# Nanobody variants against a putative pre-16S rRNA nuclease

The target is a putative pre-16S rRNA nuclease from a Gammaproteobacteria bacterium.

Target sequence: MSSKVIIAFDFGLKHIGMAIGQEITSTAQTFHSLQANNGEPDWNILDILIKEWKPRLFVVGNPLNMDGSDSEMKKKSDKFSNLINRRYNIPVELIDERLTTREAKDRLRSAKDNLISVSADTHQISAQIILESWFSENR

Starting nanobody, numbered sequentially along the chain: EVQLVESGGGLVQPGGSLTLSCAASGFTFSDFAMAWYRQAPGKKRELVAYILRDGSTAYMKSVKGRFTISRDNAKNSVYLQMNSLRAEDTAVYYCAAFDPFTLGEYWGQGTLVTVSS

All structures and binding effects here are computed rather than measured.

## Round 1

A to E at position 58 greatly weakens predicted binding. Binder A58, in CDR2, rests against target I48, while the variant yields no reliable pose. A charge beside this hydrophobic helix face is a plausible cause. The starting design remains the running best.

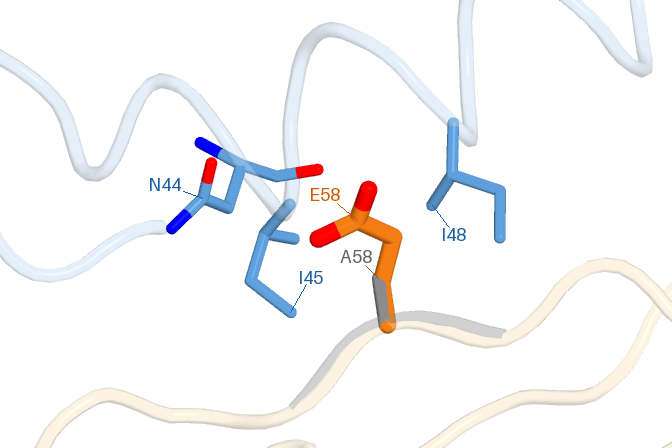
A to E at position 58, overlaid on the earlier pose, with the old side chain gray, the new one orange and target N44, I45 and I48 blue. These views use one predicted model apiece and draw its polar contacts as dashes; some don't hold up in repeat predictions, and the text doesn't count them.

## Round 2

Introduced into the running best, A to V at position 33 produces a predicted gain in binding. In CDR1, alanine touches only target E52, whereas valine also reaches W53. The extra nonpolar contact may help, although binder Y50 and L103 both lose contacts with that tryptophan. V33 is carried forward.

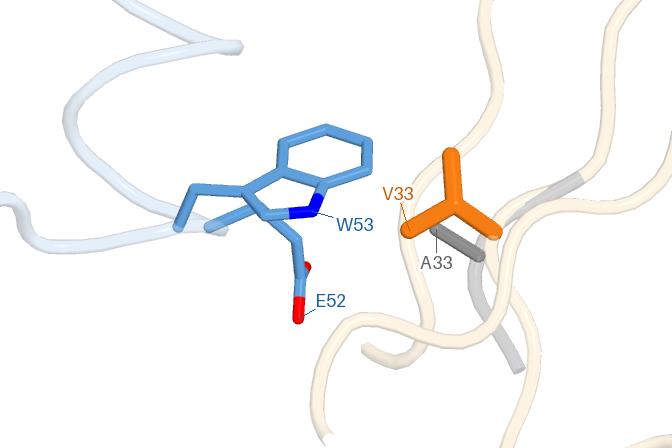
A to V at position 33, with target E52 and W53.

## Round 3

Checked in silico, Y to F at position 50, D to E at 54, A to Y at 58 and P to K at 100 look like a major downgrade. Beforehand, binder Y50 hydrogen-bonds to target H32, D54 pairs with target K51, and A58 and P100 lie against the target helix. The variant cannot be placed confidently, and no single mutation can be blamed. All are dropped.

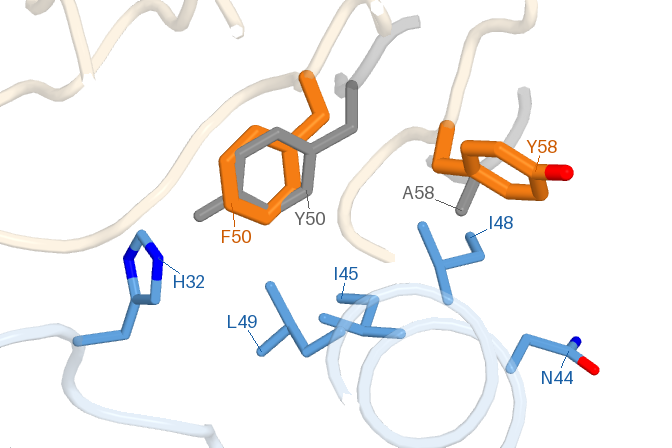
Y to F at position 50 and A to Y at 58, with target H32, I45, I48 and L49.

## Round 4

With L to S at position 52, Y to L at 59, P to I at 100 and E to Q at 105, modelled binding is stronger than in the running best. Binder Q105 hydrogen-bonds to the backbone of target T30, which glutamate only grazes. Binder S52 gives up leucine's packing against target I48, K51 and E52, while positions 59 and 100 keep their partners. The new hydrogen bond may contribute, but this round cannot assign credit. All four are carried forward.

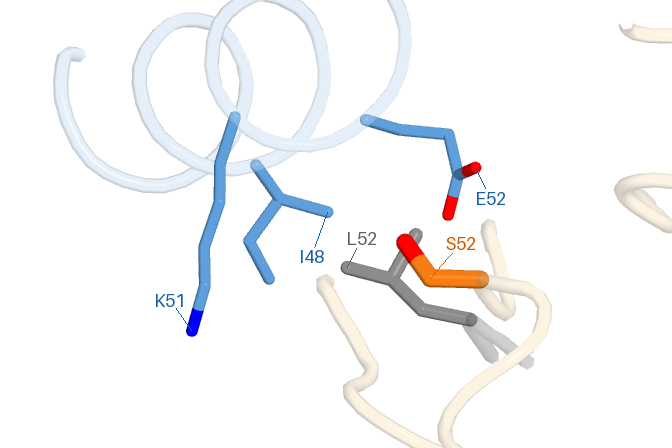
L to S at position 52, with target I48, K51 and E52.

## Round 5

For A to G at position 58, F to I at 98, T to S at 102 and L to P at 103, predicted affinity is far lower than the running best's. The binder shifts pose. Its L103 covers target I20, G21, Q22 and W53 and forms a backbone hydrogen bond to Q29, whereas P103 lies against target H32. Proline restricts the backbone and lacks an amide hydrogen, so it may disrupt CDR3, though the other mutations could share the blame. None is kept.

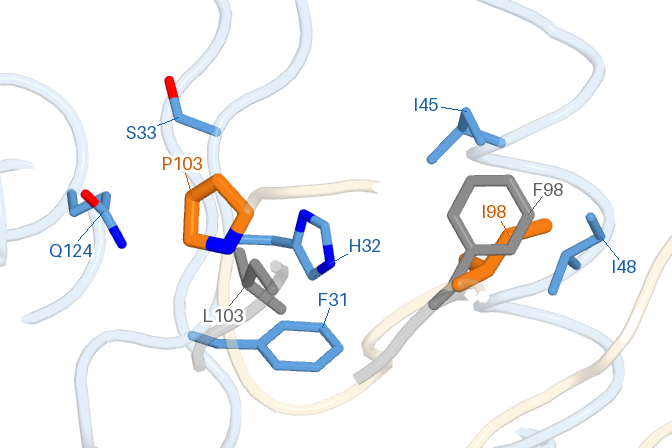
L to P at position 103 and F to I at 98, with the old binder overlaid on the new pose near target F31, H32, I45 and I48.

## Round 6

F to I at position 98 alone: a worse predicted binder. Phenylalanine contacts target H32 and W53; isoleucine keeps W53 but trades H32 for F31. A flat ring probably fits these aromatic neighbours better than a branched chain does. F98 stays.

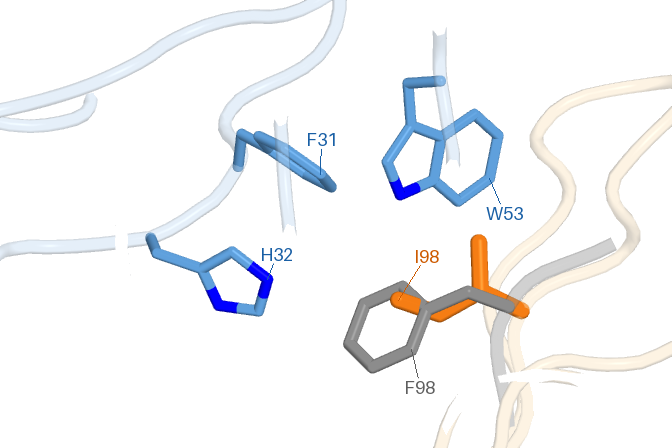
F to I at position 98, with target F31, H32 and W53.

## Round 7

Together, R to K at position 53, D to Y at 54, I to K at 100 and L to H at 103 sharply weaken predicted binding. No dependable pose emerges. The set alters binder R53, which forms a salt bridge with target E52, and makes two hydrophobic partners of target W53 more polar. Either could be costly. The running best is unchanged.

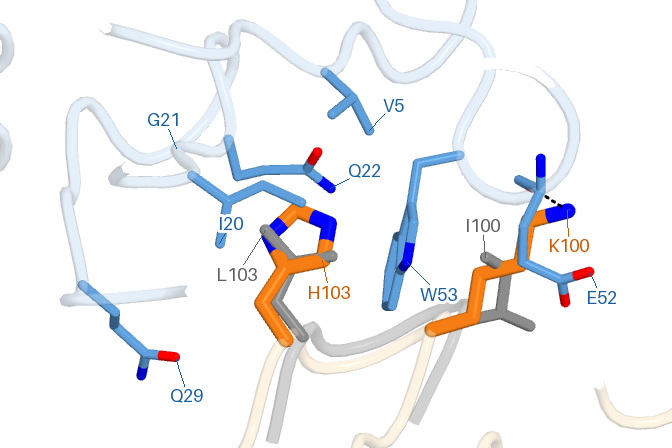
L to H at position 103 and I to K at 100, with target I20, Q22, E52 and W53.

## Round 8

Introduced into the running best, D to G at position 99 produces no net change in computed binding. Aspartate only brushes target W53, while glycine makes a backbone hydrogen bond to it. Elsewhere, packing is gained at target I45 and lost at H32, I48 and D121, so the effects may cancel. D99 stays.

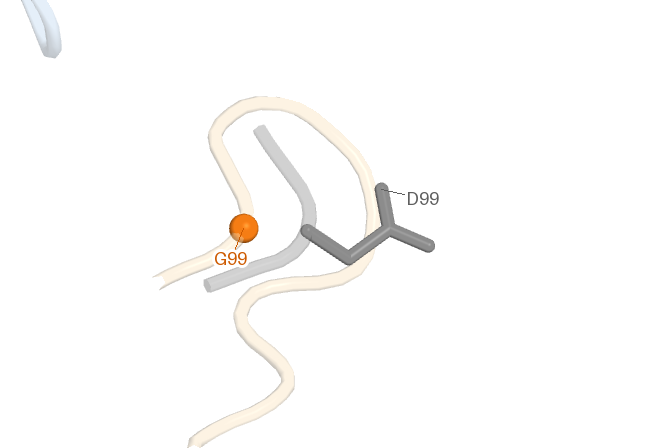
D to G at position 99, with no target residue near enough to draw.

## Round 9

Checked in silico, I to Y at position 100 looks like a wash. Both side chains lie against target E52 and W53, suggesting that this site has room for a ring but gains nothing from it. I100 stays.

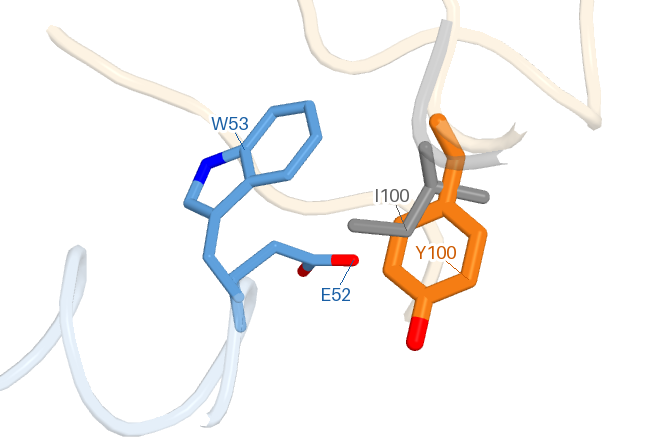
I to Y at position 100, with target E52 and W53.

## Round 10

With S to F at position 56, modelled binding is weaker than in the running best. Serine skims target I48, and phenylalanine only skims I48 and K51. These contacts do not explain the loss, though the ring evidently finds no snug site. S56 stays.

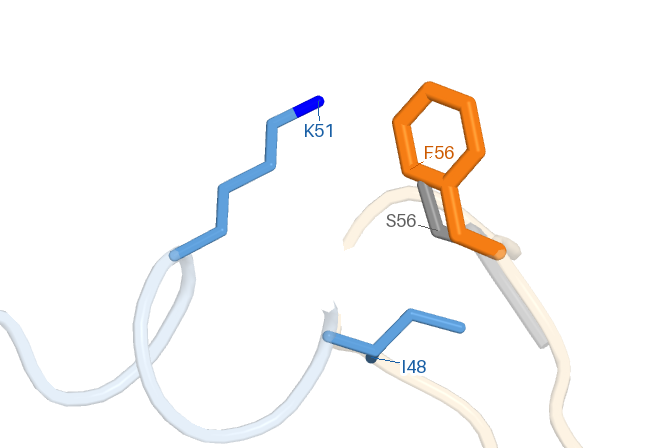
S to F at position 56, with target I48 and K51.

## Round 11

For Q to E at position 105, predicted affinity is lower than the running best's. This reverses one mutation from round 4 and removes the hydrogen bond to the backbone of target T30. Glutamine's amide can donate to a backbone carbonyl, which a carboxylate cannot. That likely matters, although other contacts also shift. Q105 stays.

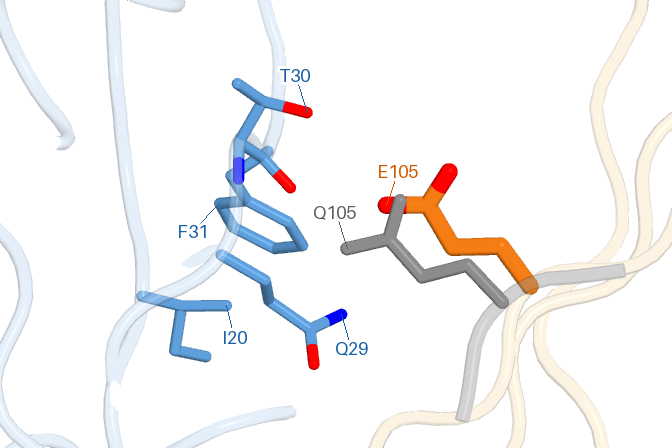
Q to E at position 105, with target Q29, T30 and F31.

## Round 12

S to D at position 56, A to E at 58, F to I at 98 and Q to E at 105: a much worse predicted binder. There is no trustworthy pose to inspect. Three of these mutations are already unfavorable alone, and binder D56 would add another charge near target I48. All are discarded.

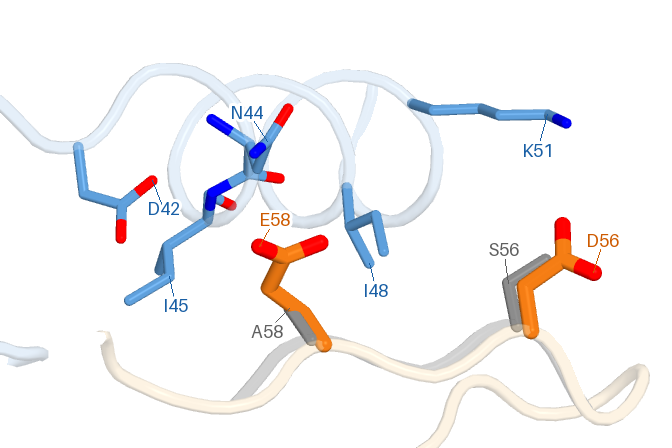
A to E at position 58 and S to D at 56, overlaid on the earlier pose near target D42, I45, I48 and K51.

## Round 13

V to A at position 33 improves predicted binding. Alanine gives up valine's packing against target E52 and W53, but binder Y50 gains a hydrogen bond to that glutamate and binder S52 settles against it. The contrast with round 2 suggests that the preferred size here depends on neighbours, possibly binder position 52, which is now serine. A33 is carried forward.

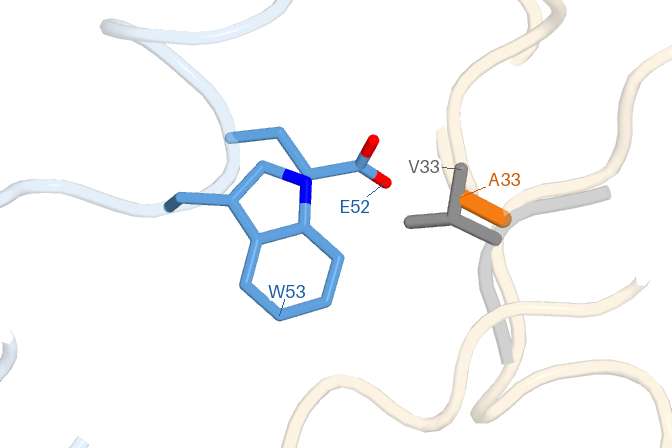
V to A at position 33, with target E52 and W53.

## Round 14

Introduced into the running best, S to L at position 52, S to D at 56, A to E at 58 and L to A at 103 produce a large predicted loss. In the altered pose, binder A103 meets target H32 and L49 instead of leucine's site around I20, and binder D56 has no stable partner. Binder E58 leaves target I45 for a salt bridge with K51, which apparently cannot compensate. None is kept.

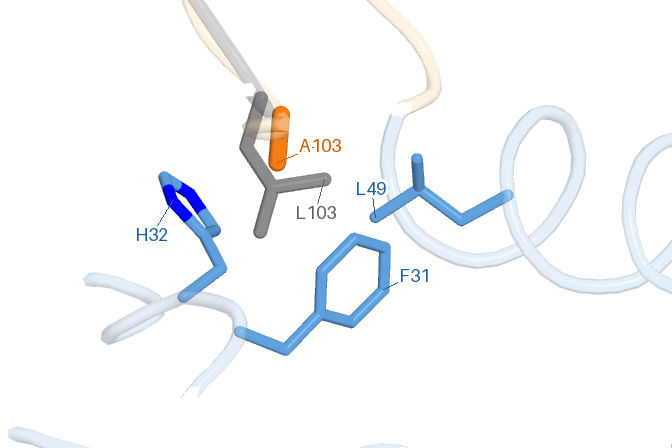
L to A at position 103, with the old binder overlaid on the new pose near target F31, H32 and L49.

## Round 15

Checked in silico, S to L at position 52, L to Y at 59, I to V at 100 and Q to E at 105 look like a steep downgrade. Binder L52 touches more of the helix, but hydrogen bonds to target T30, Q35 and E52 disappear, and binder R53 approaches the like charge of target K54. Round 11 suggests that E105 accounts for part of the loss. The running best stands.

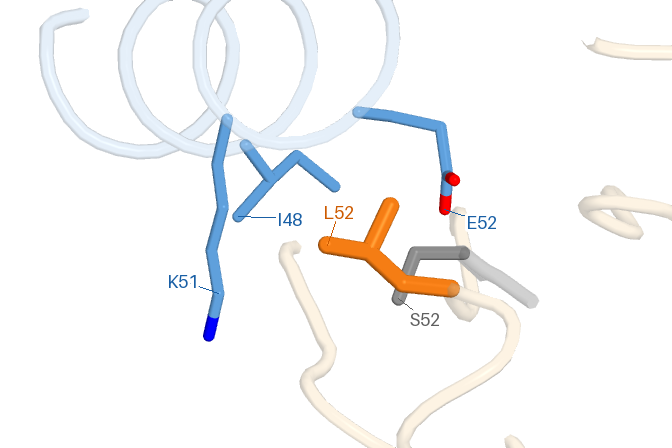
S to L at position 52, with target I48, K51 and E52.

## Round 16

With L to I at position 103, modelled binding is about as strong as in the running best. Isoleucine preserves the packing against target I20, G21, Q22 and W53 and the backbone hydrogen bond to Q29, which it also leans on. The site seems to accept either isomer. L103 stays.

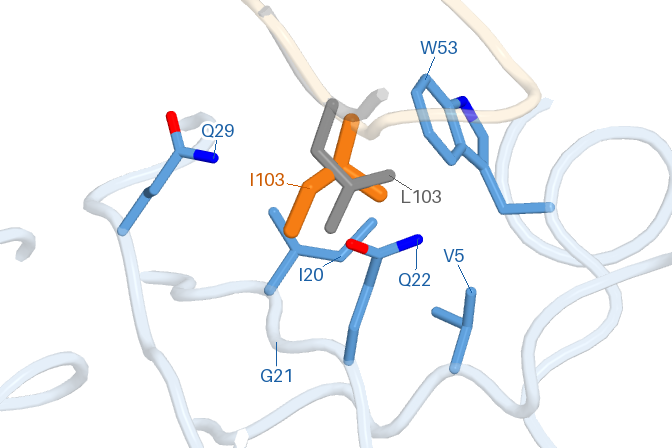
L to I at position 103, with target I20, G21, Q22, Q29 and W53.

## Round 17

For S to K at position 52, predicted affinity is lower than the running best's. Lysine keeps serine's contact with target E52 and adds I48, but forms no salt bridge. Confining a long, charged side chain without pairing it may cost more than the packing returns. S52 stays.

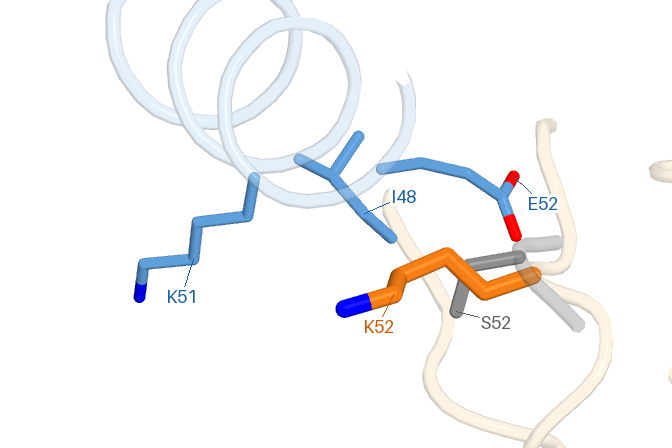
S to K at position 52, with target I48, K51 and E52.

## Round 18

D to W at position 54, S to N at 56, F to R at 98 and I to L at 100: a far worse predicted binder. The salt bridges to target K51 and E52 both vanish. Binder R98 hydrogen-bonds to the backbone of target T30 and F31, while binder Q105 loses its bond there. Binder positions 56 and 100 keep their partners, so suspicion falls on 54 and 98, though neither is isolated. The set is dropped.

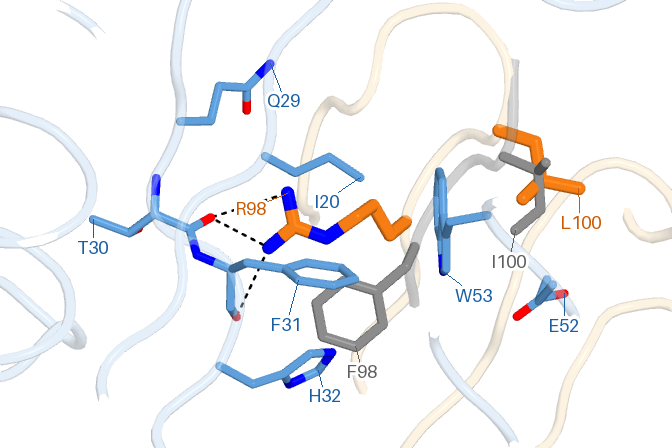
F to R at position 98 and I to L at 100, with target T30, F31, H32, E52 and W53.

## The overall best

The round 13 design is the overall best and is predicted to bind far better than the start. It differs by L to S at position 52, Y to L at 59, P to I at 100 and E to Q at 105.

Final sequence: EVQLVESGGGLVQPGGSLTLSCAASGFTFSDFAMAWYRQAPGKKRELVAYISRDGSTALMKSVKGRFTISRDNAKNSVYLQMNSLRAEDTAVYYCAAFDIFTLGQYWGQGTLVTVSS

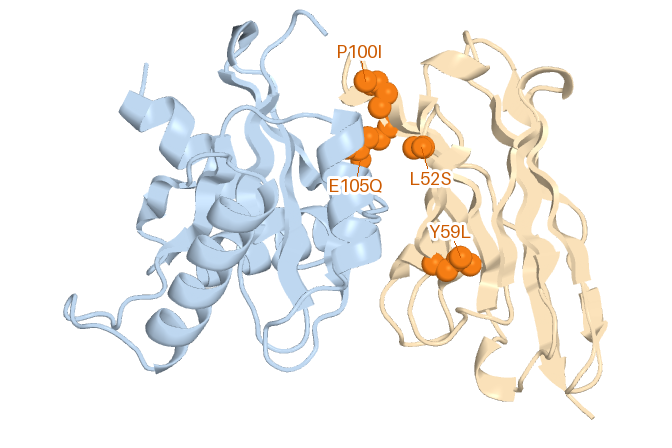
The final complex, with the target pale blue, the binder pale orange and side chains that differ from the start as orange spheres.

## What this target wants from a binder

The predictions favor a hydrophobic CDR3 around target W53 and the nearby strands. Phenylalanine does better than isoleucine at binder position 98, isoleucine or tyrosine serves at 100, and leucine or isoleucine at 103. At 105 they favor glutamine, probably as a hydrogen-bond donor to the backbone of target T30.

Along the target helix, the predictions favor small binder residues: serine at 52 and 56, alanine at 58 and, in this setting, alanine at 33. Binder Y50 hydrogen-bonds to target E52 and W53, while binder R53 and D54 pair with target E52 and K51, respectively. In the framework, Y37 and E46 hydrogen-bond to target H32 and Q35. The case for these five binder residues rests mainly on modelled contacts, since none is mutated alone.

The predictions argue against glutamate at binder positions 58 and 105, lysine at 52 and phenylalanine at 56. Proline, histidine or alanine at 103 and lysine at 100 also look risky, though they appear only alongside other mutations.